Antibody Fv variants against a bacterial Hsp90 activator homologue

A tyrosine on one of the target's strands faces the antibody's CDR-H2 loop, in a site that mixes hydrophobic side chains with polar and charged ones. The target is an Activator of Hsp90 ATPase homologue 1/2-like C-terminal domain-containing protein from Gammaproteobacteria. All structures and binding changes here are computed predictions, not measurements.

Target sequence: MHEVKLEIKFDAPVEALYQAWYKPELLLQWFAPGEMILTQAMSSFSVGGKYRMVMQDPDYQQYLITGEYLQIEENRYLVFTWQVDEQEPVSQVRLTFERLNDSTSSLTLVHSELPDQAMQEHYQAHWIASLEKLSLLTL

Starting Fv: VH: EVQLVQSGAEVKKPGASVKVSCKASGYIFAIIAMHWVRQAPGQGLEWIGGIIPYYGKPIYRRKFQGRVTMTADTSTSTVYMELSSLRSEDTAVYYCARDENFAAGYWGQGTLVTVSS VL: DVQVTQSPSSLSASVGDRVTITCRSSQSVRRSSDFNPLSWYLHKPGKAPQLLIYEASNRASGVPDRFSGSGSGTDFTLTISSLQPEDFATYYCMQQLKDPQTFGQGTKVEIK

Co-folded model of the target and the binder:
Amino acid sequence: MHEVKLEIKFDAPVEALYQAWYKPELLLQWFAPGEMILTQAMSSFSVGGKYRMVMQDPDYQQYLITGEYLQIEENRYLVFTWQVDEQEPVSQVRLTFERLNDSTSSLTLVHSELPDQAMQEHYQAHWIASLEKLSLLTL
Amino acid sequence: EVQLVQSGAEVKKPGASVKVSCKASGYIFAIIAMHWVRQAPGQGLEWIGGIIPYYGKPIYRRKFQGRVTMTADTSTSTVYMELSSLRSEDTAVYYCARDENFAAGYWGQGTLVTVSS
Amino acid sequence: DVQVTQSPSSLSASVGDRVTITCRSSQSVRRSSDFNPLSWYLHKPGKAPQLLIYEASNRASGVPDRFSGSGSGTDFTLTISSLQPEDFATYYCMQQLKDPQTFGQGTKVEIK
């Protein structure tokens, strides 16, 4: 069993940080690593609801990410499944949000059920680069 | 509200070039693809090409390769299409259209380009 | 390249008629099980095209419910359940799975 675990502090209220993970207009601004961009974000934000995101790289290669929300607890927890191009094994992302004060918050991200070390290293780099973009948004 | 406002009509002679602008507002310009589509009189819609401003690297339909240049200026939120070596069959209304969920959801008003001697 | 062929190329109909237009692609335009990036447009002279249907079957905002889309893979259909006076126009399908993106040749719907 392989997983990525990251703990990141943000200069944003916990409510704003939480919304950045499900509101399509916010996802489009940060939810792709490095030079990649997100060209579509669609979300039915409810337990059992589905989401779809399309990432594109500079060589115009597209990656379709789909999943289902498993657990939603406003401003505290968010759990969803993760699959790329309907071909990767399904994995799971668990987010834990914590209010530190009125203007700062923290996020614990666990991307679990990864098939091997290569995928763990891939997603560690992916999330570090994506969360760097999120930290630069003015929430 | 998304708005795409194109430059005005142009009359050109064969062999000349035309540069049409499309000024965008109401969305994140840099990351959303902009397409150019034309319609010649009595003809259907024809995709010319598209560009994602952030990447700045357009993709053109093969028949326009070598005659078309698409550019984006993120500081003014404007996309340009330049078509060179104009011929009479290039007479058409040229549209910019913004991508939305793999569809052209928002269109400019159109720019008539007339090529006549 | 993906060729997209509409049929018929034109048709004559009366107000109240049910109209069906088909769109066939030379390759599957299916991106995933629920995602076919094929769209339908209405175009009248002197106006910009108007998006009617995206992702094969989803009605765009503000489009009347008499318009519906169906199909997947290579075969798609636009249906107008009860034709209205404002629906006399030329209709296009477009695939956006692969570049170059391509329109069908168009279907002109004329008053009988």

Numbering is sequential along each chain rather than by an antibody scheme, and binder residues are labelled heavy or light. At the start, CDR-H2 lies against target I37 and that tyrosine, Y60. CDR-H1 meets target L28, Q29 and I37, CDR-H3 covers target Q40, V54 and Q62, and CDR-L1 reaches target R52, L64, D85 and E86. Each trial makes one mutation in the best design so far.

1. Heavy I52→Y replaces a CDR-H2 isoleucine that rests against target I37. Incorporating it is predicted to reduce affinity sharply, so the starting design stays. The variant has no reliable pose to inspect, but a tyrosine ring may be too bulky for this space.

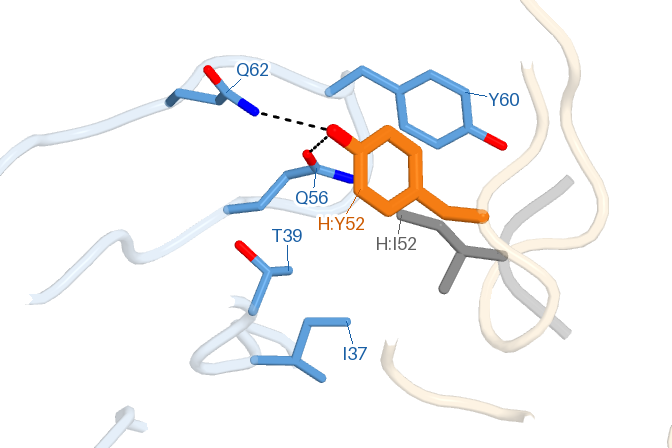
Heavy I52→Y, with the old side chain in gray, the new one in orange, and target I37, T39, Q56, Y60 and Q62 in blue. Dashes in these pictures mark polar contacts in a single prediction; the description keeps to bonds found in a majority of the models.

2. Light R31→L changes a CDR-L1 arginine that lies against target L64 and forms a salt bridge with target D85. The variant's predicted engagement with the target fades badly, and the mutation is dropped. Its placement is uncertain. Leucine could suit a hydrophobic neighbour, but probably lacks the reach and charge for this partly acidic patch.

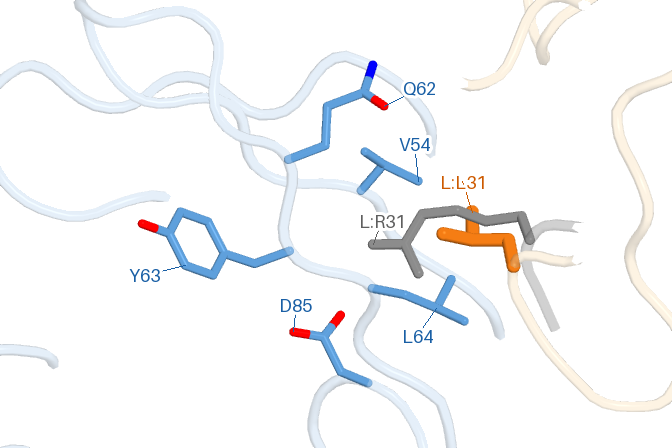
Light R31→L beside target Q62, L64 and D85.

3. Heavy P58→Y alters a CDR-H2 proline that only grazes target Y60. The variant shows greatly reduced binding in the model, and proline stays. No dependable pose emerges, and so slight a contact does not explain the loss. Proline restricts the backbone and may help position its neighbours.

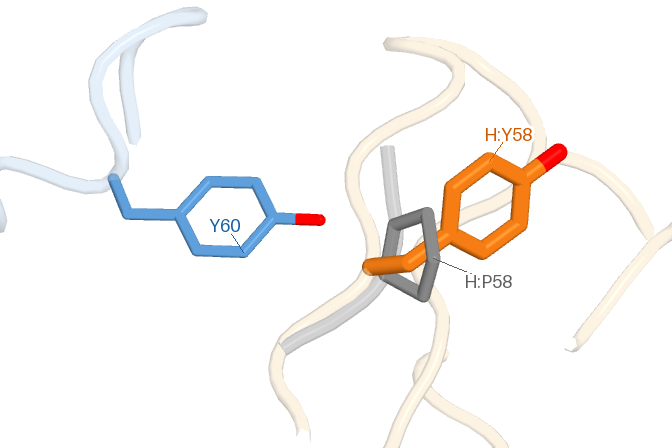
Heavy P58→Y laid onto the earlier design's pose, near target Y60.

4. Heavy Y55→R replaces a CDR-H2 tyrosine that hydrogen-bonds to the backbone of target E35, I37 and Q56 and nestles among target E35, I37, D57, P58 and Y60. Incorporating it is expected to cut affinity steeply, so it is set aside. The model cannot place the variant with confidence. Arginine can donate hydrogen bonds, but its flexible chain presumably cannot stand in for a rigid ring tipped with a hydroxyl.

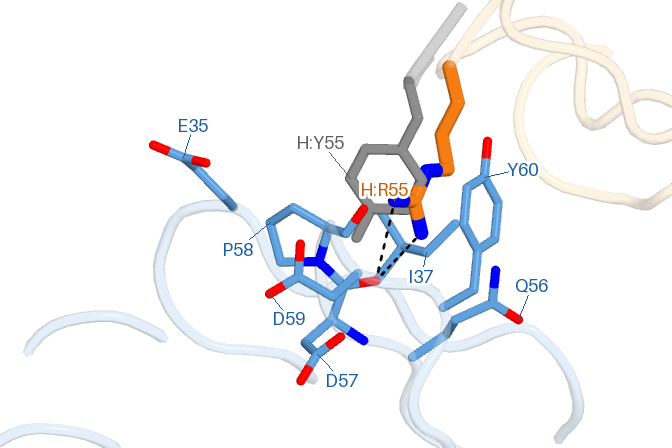
Heavy Y55→R among target E35, I37, Q56, D57, P58 and Y60.

5. Light S32→R changes a CDR-L1 serine that sits against target E86. Modelled engagement weakens greatly, and serine is retained. Arginine beside glutamate looks complementary, yet no trustworthy pose results. The position may have room only for a small side chain.

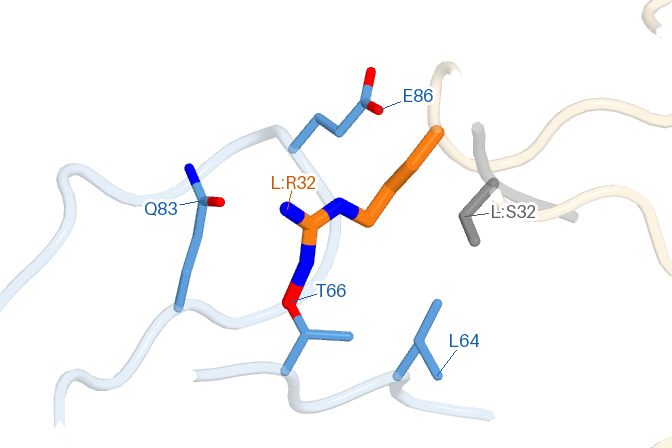
Light S32→R with target L64, T66, Q83 and E86.

6. Light F35→L replaces a CDR-L1 phenylalanine in contact with target R52 and L64. The variant shows improved predicted binding and becomes the best design so far. Leucine keeps both partners, while heavy I52 shifts from target I37 to Q56. A smaller hydrophobic side chain probably fits here more easily and lets the Fv settle a little differently.

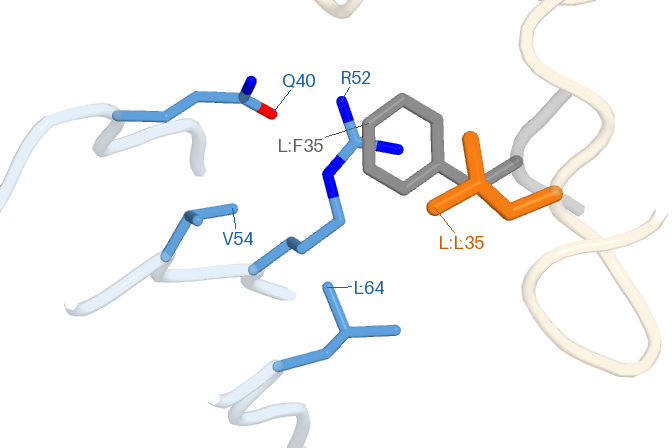
Light F35→L with target Q40, R52, V54 and L64.

7. Light S32→R is now made in the design carrying light L35, where the serine still touches target E86. Incorporating it is predicted to lower affinity severely, and it is discarded. Again the pose is unresolved, which suggests that a smaller residue at light position 35 does not make room for this arginine.

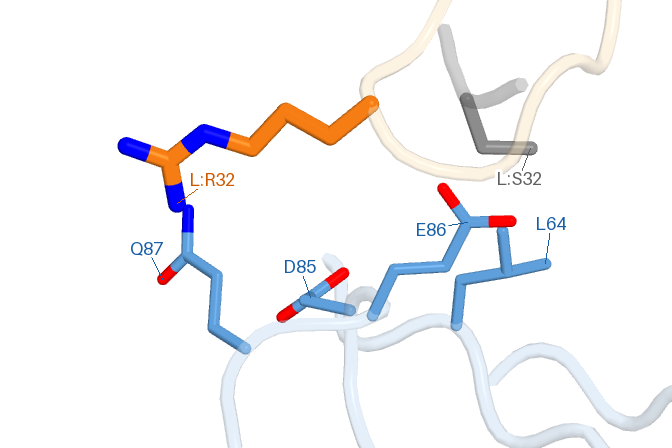
Light S32→R laid onto the earlier design's pose, near target L64, D85, E86 and Q87.

8. Light R31→K replaces the arginine that now hydrogen-bonds to target Q62 as well as contacting target L64 and D85. Computed engagement remains about steady, and the best design so far keeps arginine. Lysine holds only the bond to target Q62, and heavy I28 loses touch with target Q29. The salt bridge itself thus seems dispensable when a long, positive hydrogen-bond donor remains.

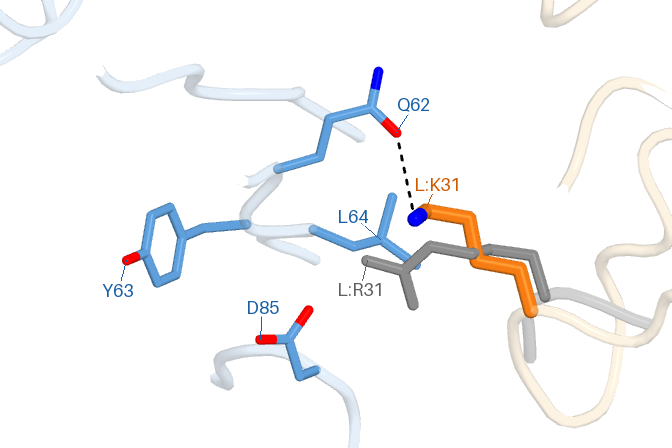
Light R31→K beside target Q62, Y63, L64 and D85.

9. Light S33→K changes a CDR-L1 serine that hydrogen-bonds to target E86 through both backbone and side chain. The variant shows stronger binding in the model and is carried forward. Only the backbone bond survives. Elsewhere, heavy I52 gains a backbone hydrogen bond to target Y60, and heavy I28 leaves target L28 and Q29. Lysine forms no salt bridge, though longer-range attraction to target D85 and E86 may contribute.

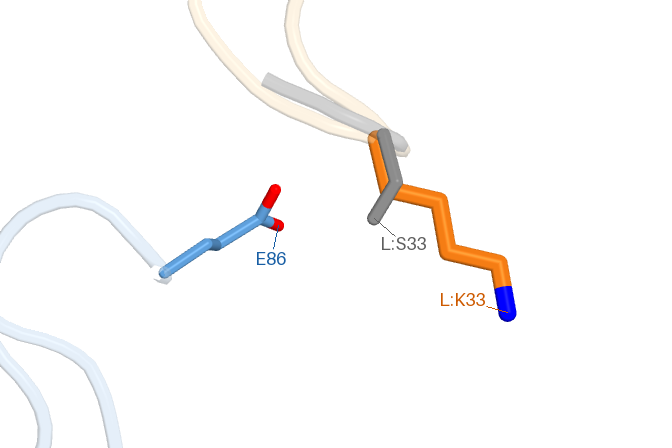
Light S33→K next to target E86.

10. Heavy I32→Y alters a CDR-H1 isoleucine that just brushes target T39. Incorporating it is expected to reduce affinity, so isoleucine stays. Tyrosine makes only glancing contact with target L28 and T39, while hydrogen bonds disappear between heavy I52 and target Y60, heavy Y55 and target I37, and light R31 and target Q62. The ring may nudge the whole interface out of alignment.

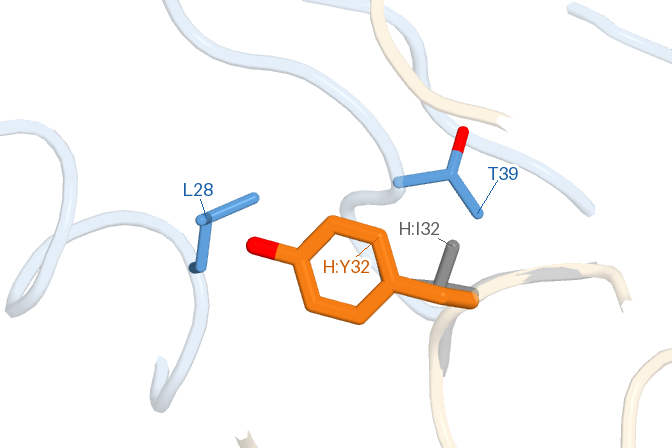
Heavy I32→Y near target L28 and T39.

11. Heavy I59→F replaces a CDR-H2 isoleucine that leans on target Y60. Predicted engagement fades, and the mutation is not kept. Phenylalanine still meets that tyrosine, but light L35 loses contact with target R52. The ring finds no new partner, and its bulk may tilt the Fv.

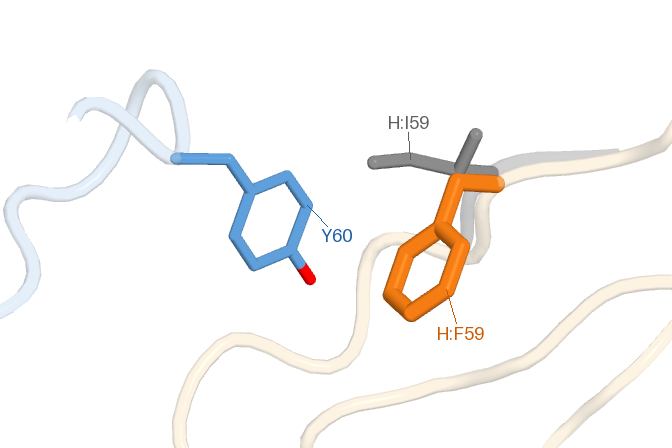
Heavy I59→F beside target Y60.

12. Light L35→Y changes the leucine lying against target R52 and L64. The variant shows much poorer computed binding, so leucine remains. No pose is reliable enough to give contacts. Leucine ranks above phenylalanine and far above tyrosine, which suggests a tight spot where a ring is awkward and an added hydroxyl more so.

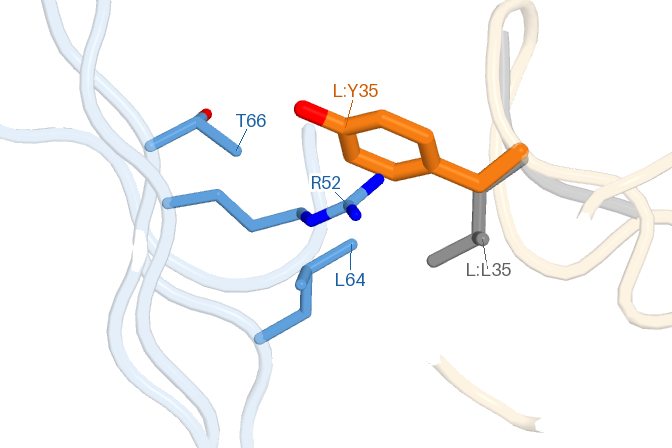
Light L35→Y with target R52, L64 and T66.

13. Light R31→T replaces the arginine that spans target Q62, L64 and D85. Incorporating it is predicted to reduce affinity drastically, and arginine stays. The binding geometry is uncertain. Threonine is polar but short and neutral, so together with leucine and lysine it points to a need for length and positive charge.

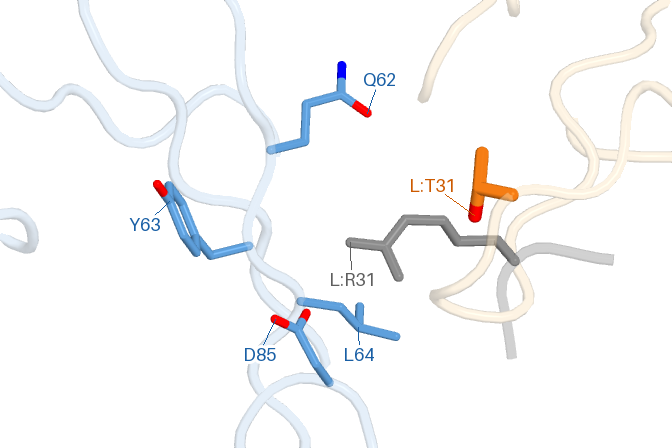
Light R31→T beside target Q62, Y63, L64 and D85.

14. Heavy I31→V shortens a CDR-H1 isoleucine that touches target L28 and I37. Modelled engagement intensifies, making this the best design so far. Valine keeps only target I37, while heavy I28 returns to target L28 and Q29. Heavy I52 loses its backbone bond to target Y60, and light R31 parts from target L64. Trimming a carbon may let CDR-H1 sit better against the target's helix, although the mixed contact changes leave this open.

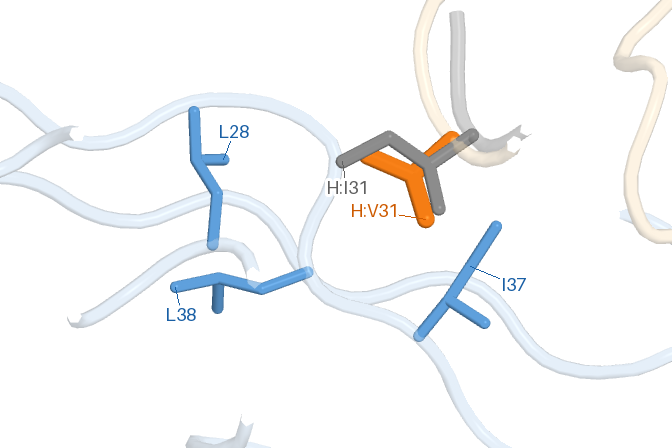
Heavy I31→V with target L28, I37 and L38.

15. Heavy Y55→V replaces the tyrosine that still bonds to the backbone of target E35, I37 and Q56 and presses against target I37, D57, P58 and Y60. The variant shows far weaker predicted binding and is dropped. Valine reaches only target Y60, and heavy K57 loses a hydrogen bond to the backbone of target P58, though light R31 regains target L64. As with arginine, the likely cost is losing ring and hydroxyl together.

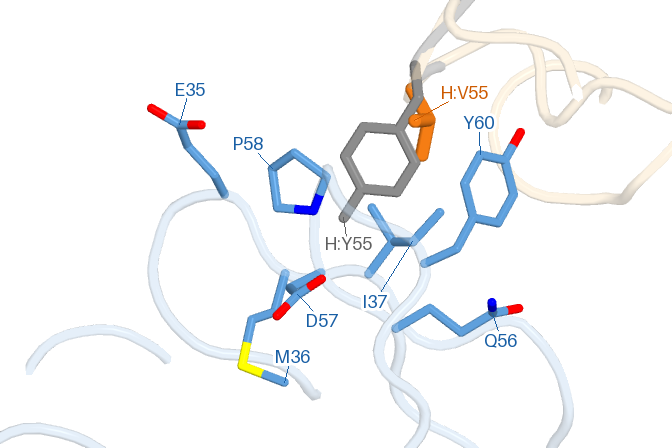
Heavy Y55→V among target E35, I37, Q56, D57, P58 and Y60.

16. Heavy I52→W changes the isoleucine that now rests on target Y60. Incorporating it is expected to lower affinity greatly, so isoleucine is retained. Tryptophan touches target Q56 and Y60, but heavy Y55 loses target Y60, and the hydrogen bonds from heavy K57 to target P58 and from light R31 to target Q62 break. Like tyrosine at this position, a large ring probably crowds its neighbours.

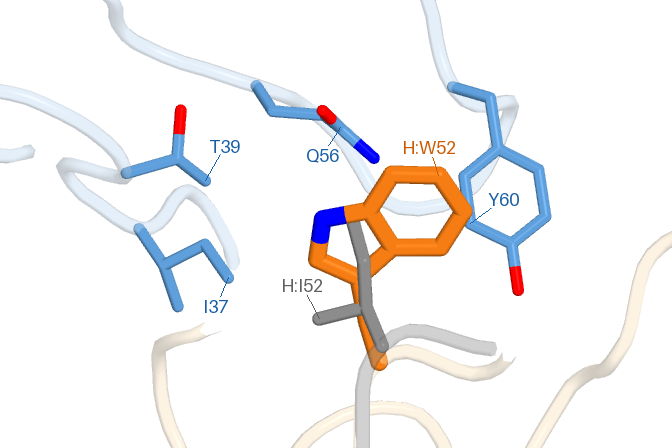
Heavy I52→W with target I37, T39, Q56 and Y60.

The best design overall comes from trial 14 and carries light F35→L, light S33→K and heavy I31→V. It is predicted to bind far better than the start, and its interface is modelled with confidence.

Final Fv: VH: EVQLVQSGAEVKKPGASVKVSCKASGYIFAVIAMHWVRQAPGQGLEWIGGIIPYYGKPIYRRKFQGRVTMTADTSTSTVYMELSSLRSEDTAVYYCARDENFAAGYWGQGTLVTVSS VL: DVQVTQSPSSLSASVGDRVTITCRSSQSVRRSKDLNPLSWYLHKPGKAPQLLIYEASNRASGVPDRFSGSGSGTDFTLTISSLQPEDFATYYCMQQLKDPQTFGQGTKVEIK

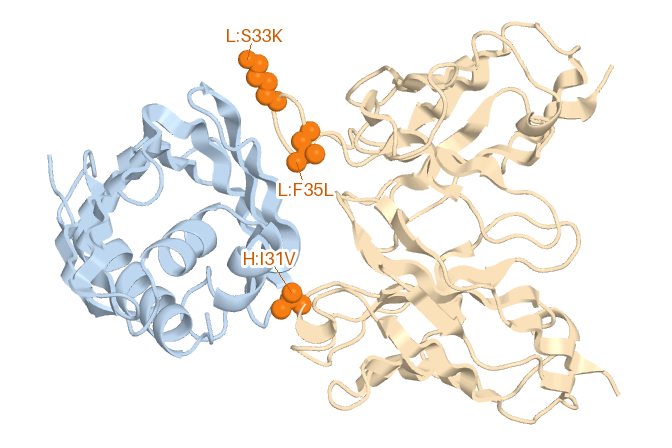
The whole final complex, with the target in pale blue, the binder in pale orange and the side chains that differ from the start as orange spheres.

Against this target, the predictions favor a CDR-H2 anchored by heavy Y55, whose ring and hydroxyl engage the target's side chains and backbone around I37 and Q56 to Y60. Isoleucine is preferred to the aromatics tried at heavy positions 52 and 59, both against target Y60, and proline to tyrosine at heavy position 58. In CDR-H1, the compact heavy V31 suits target I37. Heavy Y54 on target I37, heavy F102 on target Q40, R52 and V54, and light E55 paired with target R52 also line the interface, but go untested.

In CDR-L1, the predictions favor a long, positive side chain at light position 31 near target Q62 and D85, serine at 32 and lysine at 33 beside target E86, and leucine at 35 against target R52 and L64. Charge appears to help only where it fits, since arginine at light position 32 fares badly in both backgrounds. The changes to avoid are replacing heavy Y55, making light position 31 short and neutral, and adding aromatic bulk, which lowers predicted binding wherever it is tried.